This page covers an antibody Fv, a heavy chain (HC) paired with a light chain (LC), against L-rhamnose mutarotase from Bacteroidota. The enzyme interconverts the two ring forms of the sugar L-rhamnose. The sequence used may be one domain of the protein.

Target: MHLSVQRFCKTMELRNDPSLIEAYKKAHAKGAAWPEITQGMKDVGILDMEIYLLGRKLFMIMDTVADFDHEKAMAELATKPRQGEWEAHMSQFQDSSAEATADQKWQLMERIYKMDE

Starting design, HC then LC: VH: DVQLQESGPSLVKPSQTLSLTCSVTGDSVSLYIWSWIRKFPGNRLEYMGYVAPFDATYYNPSLKSRISITRDTSKNQYYLDLNSVTTEDTATYYCANDYFDYWGQGTLVTVSA VL: DIVLTQSPATLSVTPGNSVSLSCRASQSIENYLHWYQQKSHESPRLLIKYANRLHSGIPSRFSGSGSGTDFTLSINSVETEDFGMYFCQQSDSTPYTFGGGTKLEIK

Structure prediction before any mutation:
């Protein structure tokens, strides 16, 4: 049904701290995200985003315009108003145990099954 | 760079409340996690707790309900209150950021009659 | 609470020699182990994060290794400025805990 959209699925872990996990949920509650962050995502071609939590694991579904170049769009997003400030704010809830550099903490997932293929 | 500095009394009487202030420059008290740690005589370090964004706090169970950590965004300060102190609370108290890569200089608090 | 046991309690070394400091956890903490140095009358200084990540500005003669329960801080060719206390700290679970420390002193 989405002939003109792309879908990206990503995963990340939060710090293993129940109080910080709850704070992360509050940060994403309705109306809590900074308006500049939502606008920046729309500006680079992100059409919709949902984030799900199980324990300390996050799963994100990101739907985009059909001609979305993921690498280019994420680089452009990083330059949007308040994006750097938001990422610094969110980083303290996120698990930093893996890699020390660059921190592409949202890991892109491989689709391994699609019913009608 | 981030800088932290503790301030408060160096002497507190038993049963009183120990109150300390951490003044922060270079980062916002409201946007990040800020901690208190203490070092007892004999070099034992104890993590006391933190205040975090979105009203999150953590207090070491060893301190039970004696501890409160709060913040004042307008002054860019956060605070430690430790109630009902005893001589066993004599220690050097440090404030620190979340990653413990920035520490205050520490303030020695002696609890004595 | 996760107990961190540091050994030896005191380590005497001649400058120029290399040393290793041990930290053992009472249960697996994966790589959530960090090392600090504290000299007399100074605040703790972060050396190593996540077992083996050298912190910015720390000399390369410091290194860390280990995972799970057994961790080591190594100082290659100790310098006179390296004498002081060394602490390990875990962030695997709250409450965060520190080891009892190792004192590095001149022989």
């Amino acid at each position: 049904m989405h002939l003109s959209v792309q879908r990206f699925c990503k995963t990340m872990e939060l710090r293993n701290d129940p109080s910080l996990i709850e704070a992360y949920k509050k940060a994403h509650a309705k109306g809590a995200a900074w308006p500049e962050i939502t606008q920046g995502m729309k500006d680079v071609g992100i059409l919709d985003m949902e984030i799900y939590l199980l324990g300390r694991k996050l799963f994100m579904i990101m739907d985009t315009v059909a001609d979305f170049d993921h690498e280019k769009a994420m680089a452009e997003l990083a330059t949007k108003p308040r994006q750097g400030e938001w990422e610094a704010h969110m980083s303290q809830f996120q698990d930093s145990s893996a890699e020390a550099t660059a921190d592409q903490k949202w890991q892109l997932m491989e689709r391994i099954y699609k019913m009608d293929e | 760079d981030v800088q932290l500095q503790e301030s408060g009394p160096s002497l507190v009487k038993p049963s009183q409340t120990l109150s300390l202030t951490c003044s922060v420059t270079g980062d916002s008290v409201s946007l990040y996690i800020w901690s208190w740690i203490r070092k007892f005589p004999g070099n034992r370090l104890e993590y006391m707790g933190y205040v975090a964004p979105f009203d999150a706090t953590y207090y070491n169970p060893s301190l039970k309900s004696r501890i409160s950590i709060t913040r004042d965004t307008s002054k860019n300060q956060y605070y430690l209150d430790l109630n009902s102190v005893t001589t066993e609370d004599t220690a050097t108290y440090y404030c620190a950021n979340d990653y413990f890569d920035y520490w205050g200089q520490g303030t020695l608090v002696t609890v004595s009659a | 609470d996760i107990v961190l046991t540091q050994s030896p309690a005191t380590l005497s070394v001649t400058p120029g020699n290399s040393v290793s400091l041990s930290c053992r956890a009472s249960q697996s903490i994966e790589n959530y182990l960090h090392w600090y140095q504290q000299k007399s009358h100074e605040s703790p200084r972060l050396l190593i994060k996540y077992a083996n990540r050298l912190h910015s500005g720390i000399p390369s003669r410091f290194s860390g290794s280990g995972s799970g329960t057994d961790f080591t801080l190594s100082i290659n060719s100790v310098e006179t400025e390296d004498f002081g206390m060394y602490f390990c700290q875990q962030s695997d679970s709250t409450p965060y805990t520190f080891g009892g420390g190792t004192k590095l002193e001149i022989k």

Numbering runs sequentially along each chain shown, so it does not follow an antibody numbering scheme.

The site is built from two helical stretches of the target, P18 to A27 and E85 to F93, with loops beside them. R15, N16 and D17 lead into the first helix, and Q94 to E99 follow the second. The surface is mixed: small and greasy patches (L20, A23, A27, A88) lie among charged residues (R15, D17, E22, K26, E85) and polar ones (S19, Q92).

In the starting design, HC covers the helices. HC F54 lies against A23, K26, A27, H89 and F93, HC Y50 hydrogen-bonds to D17, and HC D98 forms a salt bridge with R15. LC works the loops: its Y32, Y50 and R53 meet the stretch from D95 to E99, and its Y96 hydrogen-bonds to R15.

The structures and the changes in binding both come from a structure prediction model's reading of the interface; nothing here is measured in the lab. Each candidate is compared with the working design, the best one so far.

## Candidate 1: HC 32 and HC 99

The edits are Y to M at position 32 and Y to R at position 99, both in HC. Y32 rests on target Q92. Y99, in CDR-H3, only grazes S91 and Q92.

The modelled interaction gets plainly stronger, and both edits join the working design. M32 keeps Q92 and adds A88. R99 hydrogen-bonds through its side chain to the backbone of S91, although it also comes close to R15, which carries the same charge. A likely reason is that a long polar side chain finds a partner that Y99 does not, but the two edits arrive together and cannot be ranked.

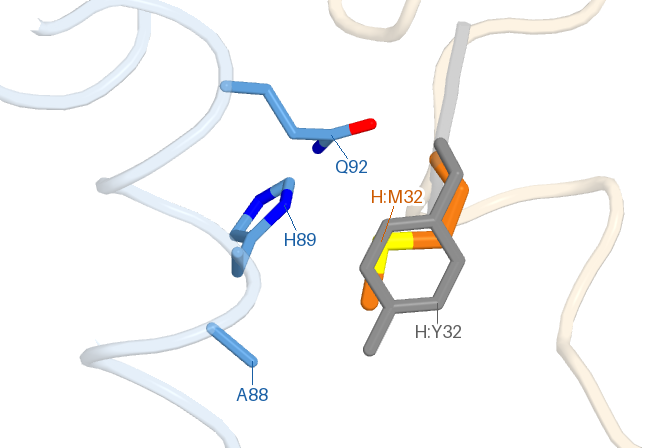
HC Y to M at position 32, near target A88, H89 and Q92, with the old side chain in gray, the new one in orange and the target's residues in blue. In every panel, a dashed line is a polar contact in that particular model; the text follows the consensus of the predictions, so the two can differ.

## Candidate 2: HC 50, LC 32 and LC 50

Three tyrosines change: Y to I at HC position 50, Y to F at LC position 32, and Y to H at LC position 50. HC Y50 hydrogen-bonds to D17 and lies against D17 and L20. LC Y32 hydrogen-bonds to D95 and rests on it. LC Y50 makes only slight contact with S96.

This set is predicted to destabilize the complex badly, so the working design stays as it is. The model gives no placement firm enough to read new contacts from. What can be said is that I50 and F32 both lack the hydroxyl of tyrosine, so neither side chain can hydrogen-bond to its aspartate. That may contribute, but no single edit can be blamed.

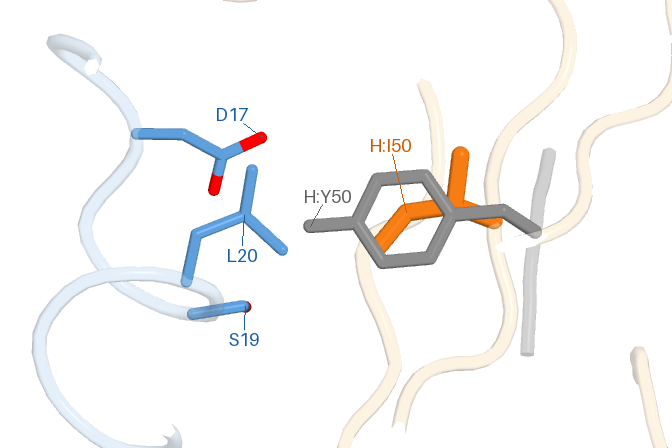
HC Y to I at position 50, with target D17, S19 and L20.

## Candidate 3: HC 56

The edit is A to I at HC position 56. A56 sits in CDR-H2 and touches only S19, at the start of the first helix.

The modelled interaction gets plainly stronger, and I56 is carried forward. The larger side chain now reaches S19, E22, A23 and K26. Elsewhere, HC R99 settles against R15 and hydrogen-bonds to the backbone of Q94. There are losses too: HC F54 no longer meets H89 or F93, and the backbone hydrogen bond from HC T57 to S19 goes. The probable gain is greasy bulk where alanine leaves the helix mostly uncovered.

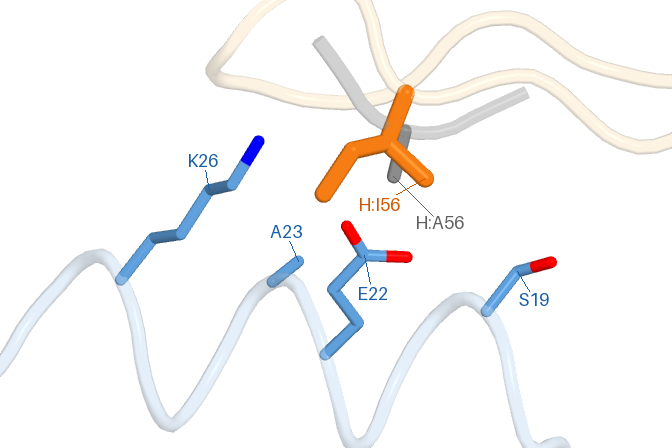
HC A to I at position 56, with target S19, E22, A23 and K26.

## Candidate 4: HC 31 and LC 96

The edits are L to V at HC position 31 and Y to F at LC position 96. HC L31 lies against W34 and E85, and its backbone hydrogen-bonds to H89 and Q92. LC Y96 hydrogen-bonds to R15.

The complex is predicted to be much less stable, and neither edit is kept. V31 holds the backbone hydrogen bonds but loses W34 and E85. F96 merely brushes R15. Both losses fit simple chemistry, a shorter side chain in one chain and a missing hydroxyl in the other, and the pair does not show which matters more.

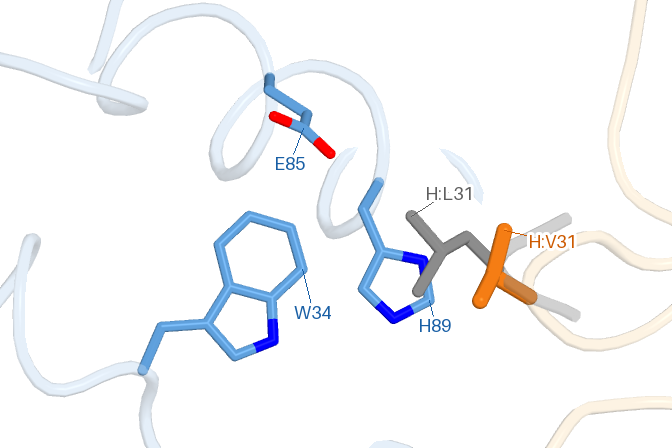
HC L to V at position 31, with target W34, E85 and H89.

## Candidate 5: HC 31 and LC 96 again

The same positions change differently: L to I at HC position 31 and Y to W at LC position 96. The starting contacts are as before, with HC L31 on W34 and E85 and LC Y96 hydrogen-bonded to R15.

Again the modelled interaction becomes much weaker, and the working design is unchanged. I31 keeps its backbone hydrogen bonds but not W34 or E85, even though isoleucine is as large as leucine, so side-chain shape may count here as well as size. W96 has only light contact with R15 and D17, and the hydrogen bond to R15 is gone. The two effects remain tangled.

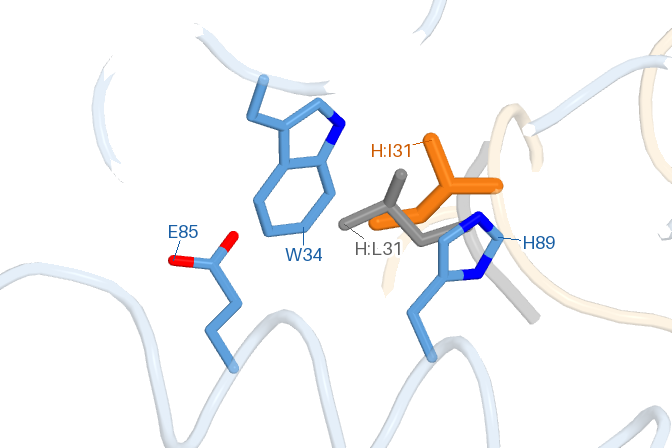
HC L to I at position 31, with target W34, E85 and H89.

## Candidate 6: HC 31 alone

The edit is L to P at HC position 31, with nothing else altered. L31 still covers W34 and E85 and pairs through its backbone with H89 and Q92.

The modelled interaction gets weaker, though not as drastically as in the two paired candidates before it. P31 keeps the backbone hydrogen bonds and touches H89, but W34 and E85 are lost once more, and HC F54 loses A23. Because this edit stands alone, it gives the clearest sign that L31 earns its place, probably through the reach of its greasy side chain.

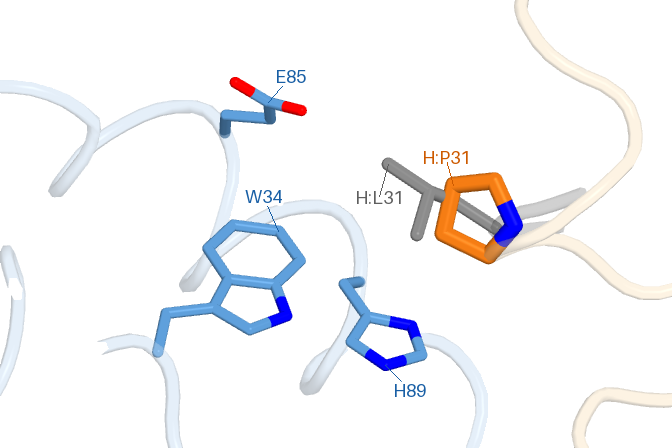
HC L to P at position 31, with target W34, E85 and H89.

## Candidate 7: HC 53 and HC 99

The edits are P to Y at HC position 53 and R to N at HC position 99. P53 lies against H89 and F93. R99 is busy: it rests on R15 despite the like charge, and hydrogen-bonds to the backbone of S91 and Q94 and to S96.

The pair is predicted to destabilize the complex severely, and the working design stands. No reliable placement emerges, so the new contacts are unknown. Asparagine is much shorter than arginine and would struggle to span the same partners, but this candidate cannot separate that from the effect of Y53.

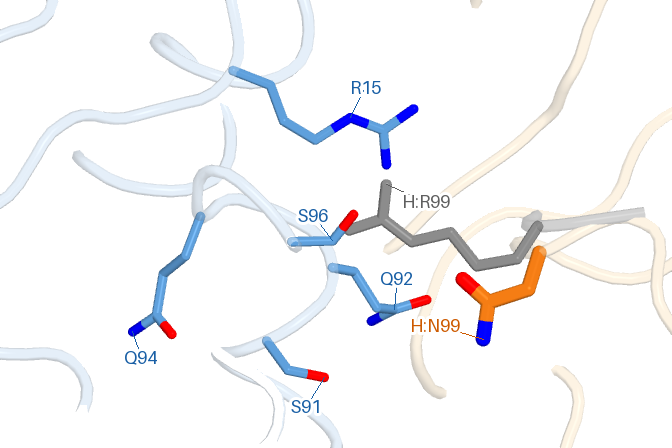
HC R to N at position 99, laid onto the earlier design's pose, with target R15, S91, Q92, Q94 and S96.

## Candidate 8: HC 50, HC 56 and LC 32

The edits are Y to V at HC position 50, I to F at HC position 56, and Y to L at LC position 32. HC Y50 hydrogen-bonds to D17 and covers L20. HC I56 spans S19, E22, A23 and K26. LC Y32 hydrogen-bonds to D95.

The modelled interaction collapses to a much weaker one, and all three edits are dropped. With no dependable pose, the contacts cannot say why. V50 and L32 each remove a hydroxyl that meets an aspartate, as in the second candidate, which is suggestive but not proof.

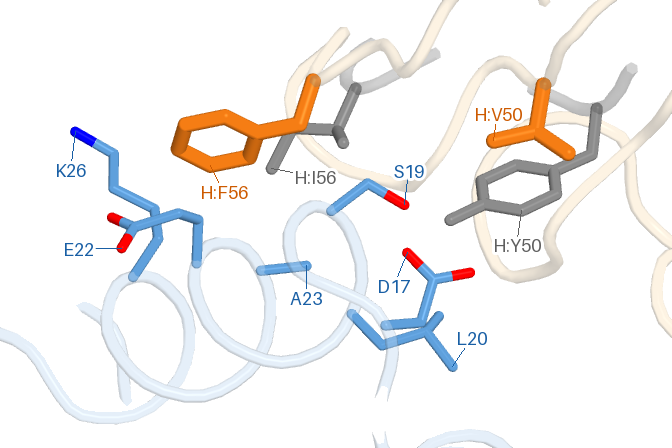
HC Y to V at position 50 and I to F at position 56, with target D17, S19, L20, E22, A23 and K26.

## Candidate 9: LC 94

The edit is T to V at LC position 94. T94, in CDR-L3, has only a faint contact with D17.

The predicted binding is essentially unchanged, and the working design keeps T94. V94 has the same faint contact. The two side chains are close in size, and the hydroxyl of T94 makes no hydrogen bond to the target, so there is little to lose.

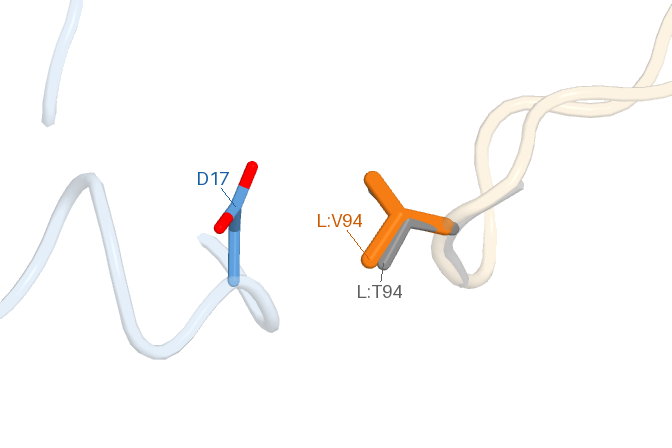
LC T to V at position 94, with target D17.

## Candidate 10: HC 33, LC 55 and LC 94

The edits are I to T at HC position 33, H to E at LC position 55, and T to P at LC position 94. HC I33 lies on L20 and Q92 and has a backbone hydrogen bond to Q92. LC H55 has no lasting contact with the target, and LC T94 only skims D17.

The set is predicted to stabilize the complex, a plain gain, and all three edits enter the working design. T33 keeps L20 and the backbone hydrogen bond, and its side chain adds a second hydrogen bond to Q92. P94 now rests on D17, while E55 still touches nothing. LC Y96 gives up its hydrogen bond to R15, and HC R99 its hydrogen bond to S96. The small polar side chain of T33 suits Q92 and may help, but the credit stays shared.

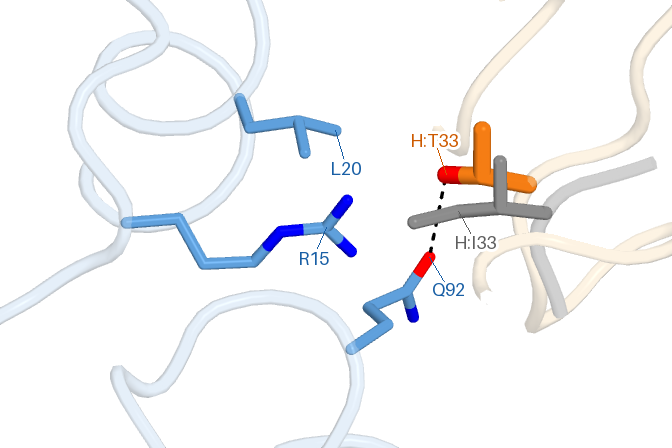
HC I to T at position 33, with target R15, L20 and Q92.

## Candidate 11: HC 52 and LC 53

The edits are A to G at HC position 52 and R to L at LC position 53. HC A52 has a marginal contact with L20, and LC R53 a marginal one with S97.

The modelled interaction gets far weaker, so neither edit is taken up. G52 and L53 have no steady contact with the target. Further off, HC T33 loses its side-chain hydrogen bond to Q92 and HC I56 loses K26. The direct losses look too small for so large a drop, and the contacts do not fully explain it.

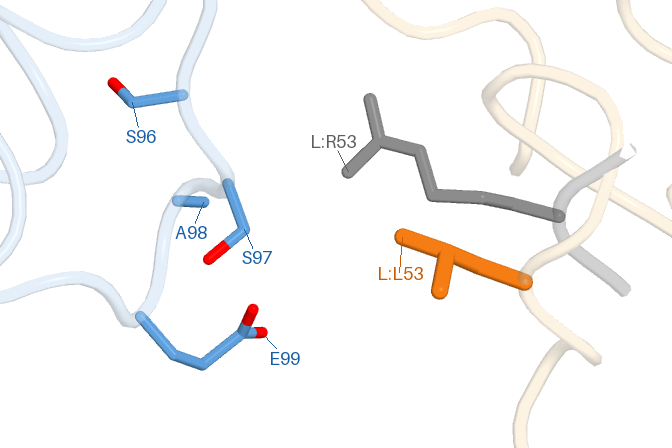
LC R to L at position 53, with target S96, S97, A98 and E99.

## Candidate 12: HC 53 alone

The edit is P to Y at HC position 53, this time without a partner. P53 now sits against H89 and Q92.

The complex is predicted to be much less stable, and P53 stays. Y53 actually touches more of the helix, reaching A27, H89 and F93, while HC F54 loses A23. More contact does not mean better predicted binding here. The bulky ring may crowd its neighbor F54, though the contacts alone do not settle it.

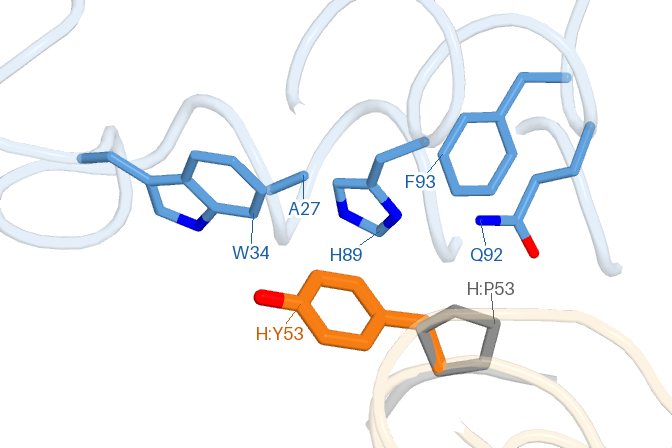
HC P to Y at position 53, with target A27, W34, H89, Q92 and F93.

## Candidate 13: HC 53 and HC 99

The edits are P to Y at HC position 53 and R to W at HC position 99. P53 touches H89 and Q92. R99 lies along R15 and hydrogen-bonds to the backbone of S91 and Q94.

The modelled interaction is again much weaker, and the working design does not move. Y53 takes the same contacts as when it is tried alone. W99 still covers R15 but loses both hydrogen bonds to the target backbone. Since Y53 by itself does comparable harm, the cost of W99 cannot be isolated.

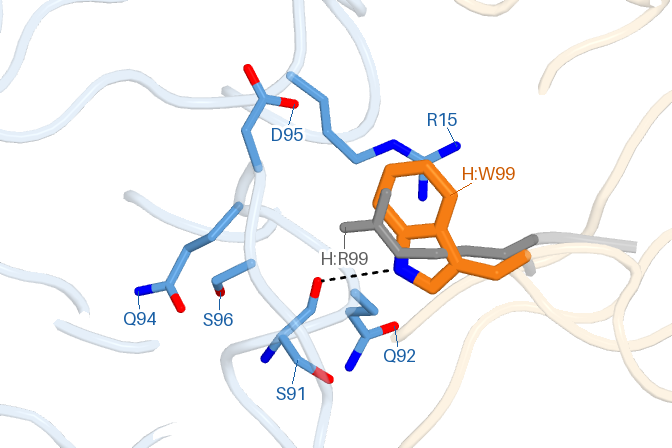
HC R to W at position 99, with target R15, S91, Q92, Q94, D95 and S96.

## Candidate 14: HC 58

The edit is Y to H at HC position 58. Y58, at the edge of CDR-H2, has only a glancing contact with S19.

The modelled interaction gets plainly stronger, and H58 joins the working design. Its own contact with S19 is as slight as before. The visible changes are elsewhere: HC R99 regains its hydrogen bond to S96, and LC R53 settles on S97 and hydrogen-bonds to the backbone of A98. Why a smaller, more polar ring at this edge should bring that about is not clear from the contacts.

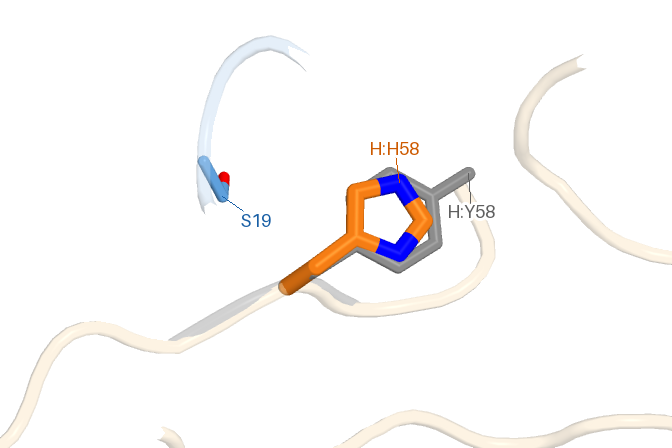
HC Y to H at position 58, with target S19.

## Candidate 15: HC 54

The edit is F to M at HC position 54. F54 lies across A23, K26 and A27 on the first helix.

This edit is predicted to destabilize the complex, a plain loss, and F54 remains. M54 keeps K26 and A27 but gives up A23, and HC T33 loses L20. A flat aromatic ring probably covers this small-residue patch better than a thin, flexible chain.

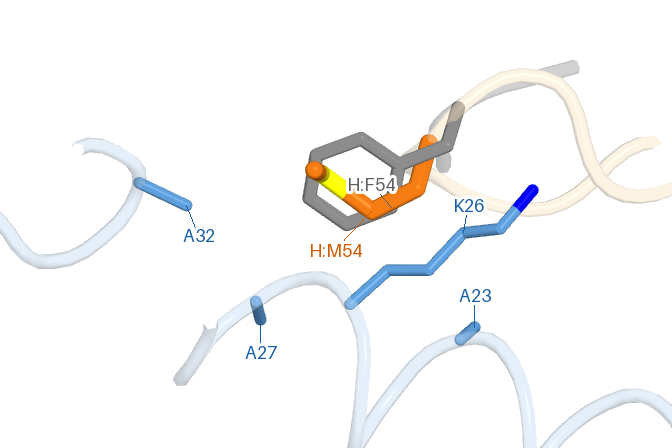
HC F to M at position 54, with target A23, K26, A27 and A32.

## Candidate 16: HC 32, LC 32 and LC 53

The edits are M to I at HC position 32, Y to H at LC position 32, and R to P at LC position 53. HC M32 covers A88 and Q92. LC Y32 hydrogen-bonds to D95 and S97. LC R53 hydrogen-bonds to the backbone of S96, S97 and A98 and lies against S97 and E99.

The modelled interaction gets weaker, and none of the three is retained. I32 has only a trace of contact with Q92, H32 keeps D95 but drops S97, and P53 touches nothing steadily. The salt bridge from HC D98 to R15 also disappears. Proline cannot replace the hydrogen bonds of the arginine side chain, a likely part of the cost, but the shares are unknown.

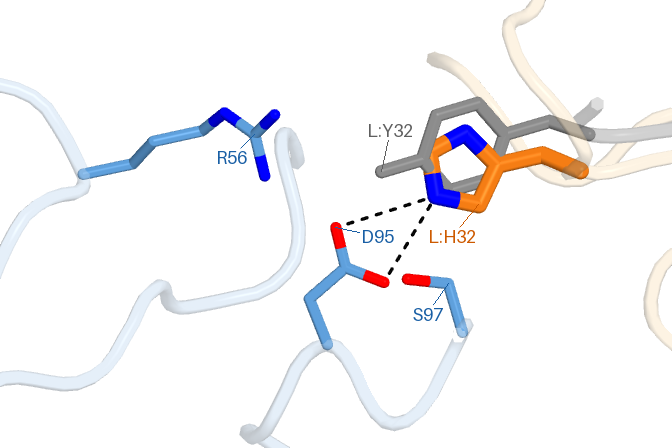
LC Y to H at position 32, with target R56, D95 and S97.

## Candidate 17: HC 56 once more

The edit is I to Q at HC position 56. I56 covers S19, E22, A23 and K26.

The complex is predicted to be less stable, and I56 holds its place. Q56 still touches S19, E22 and A23 but not K26, and LC R53 loses its hydrogen bond to the backbone of A98. Glutamine is similar in length but polar, and it gains no hydrogen bond to the target in return, so the greasy side chain seems the better fit.

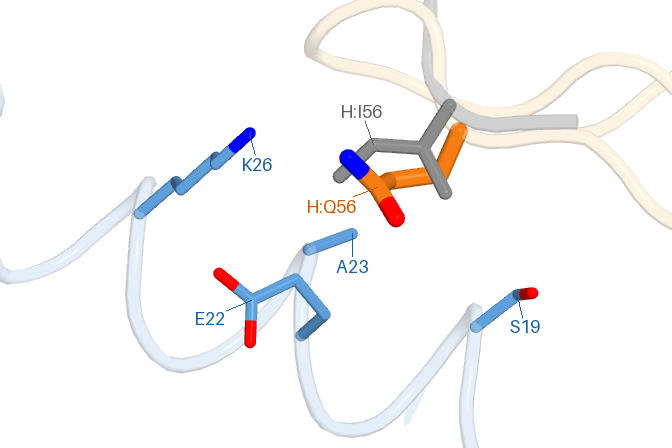
HC I to Q at position 56, with target S19, E22, A23 and K26.

## Candidate 18: HC 57 and HC 99

The edits are T to D at HC position 57 and R to K at HC position 99. T57 hydrogen-bonds to S19 through its backbone. R99 rests on R15 and hydrogen-bonds to S96 and to the backbone of S91 and Q94.

The modelled interaction gets weaker, and both edits are left out. D57 barely meets S19 and loses the backbone hydrogen bond. K99 keeps most of what arginine does, including the contact with R15 and the backbone of S91 and Q94. The lost bond at position 57 may therefore matter more, but the pair leaves that open.

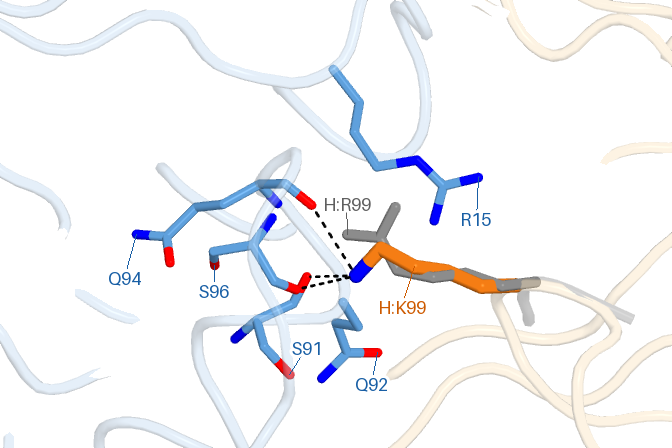
HC R to K at position 99, with target R15, S91, Q92, Q94 and S96.

## The best design

The best design overall is the working design as it stands after H58 is added. It carries M32, T33, I56, H58 and R99 in HC, and E55 and P94 in LC. Its modelled interaction is far stronger than that of the starting design, and its predicted interface is a confident one.

Final design, HC then LC: VH: DVQLQESGPSLVKPSQTLSLTCSVTGDSVSLMTWSWIRKFPGNRLEYMGYVAPFDITHYNPSLKSRISITRDTSKNQYYLDLNSVTTEDTATYYCANDRFDYWGQGTLVTVSA VL: DIVLTQSPATLSVTPGNSVSLSCRASQSIENYLHWYQQKSHESPRLLIKYANRLESGIPSRFSGSGSGTDFTLSINSVETEDFGMYFCQQSDSPPYTFGGGTKLEIK

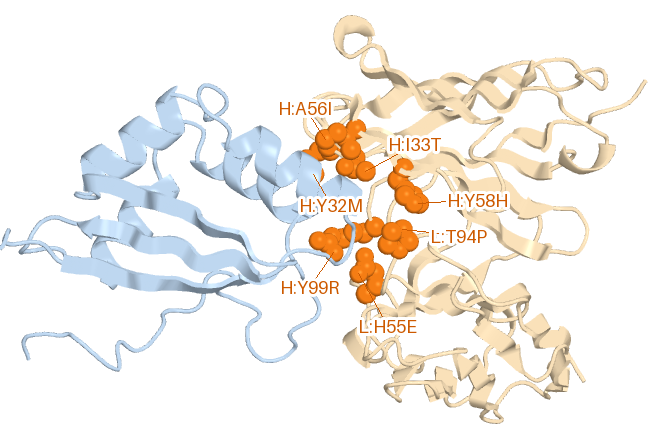
The whole final complex, with the target in pale blue, the binder in pale orange and the side chains that differ from the start as orange spheres.

## What this target wants from a binder

The predictions favor a heavy chain that lays greasy side chains on the helices. The best-supported positions are those tested alone. HC 56 wants a branched, greasy residue: I does better than either A or Q. HC 54 wants the aromatic ring of F over A23, K26 and A27. HC 31 wants L, the only residue tried there that reaches W34 and E85. HC 53 wants compact P, and Y is costly even though it touches more of the target. H is favored over Y at HC 58, for reasons the contacts do not show.

Other positions are best kept, with less certainty because their edits came in groups. Tyrosine at HC 50 and LC 32 offers a hydroxyl to D17 and D95, and every set that replaces either one is predicted to be weaker. R at HC 99 reaches the backbone of S91 and Q94, which seems to outweigh its closeness to R15. R at LC 53 is the natural partner for the backbone of S96 to A98. M at HC 32, T at HC 33 and P at LC 94 all arrive in favorable sets, with their separate shares unknown.

What to avoid, on these predictions, is trimming side chains that reach the helices, swapping greasy contacts for polar ones that gain no partner, and adding bulk at HC 53. A longer list of contacts is not, by itself, a sign of a better design.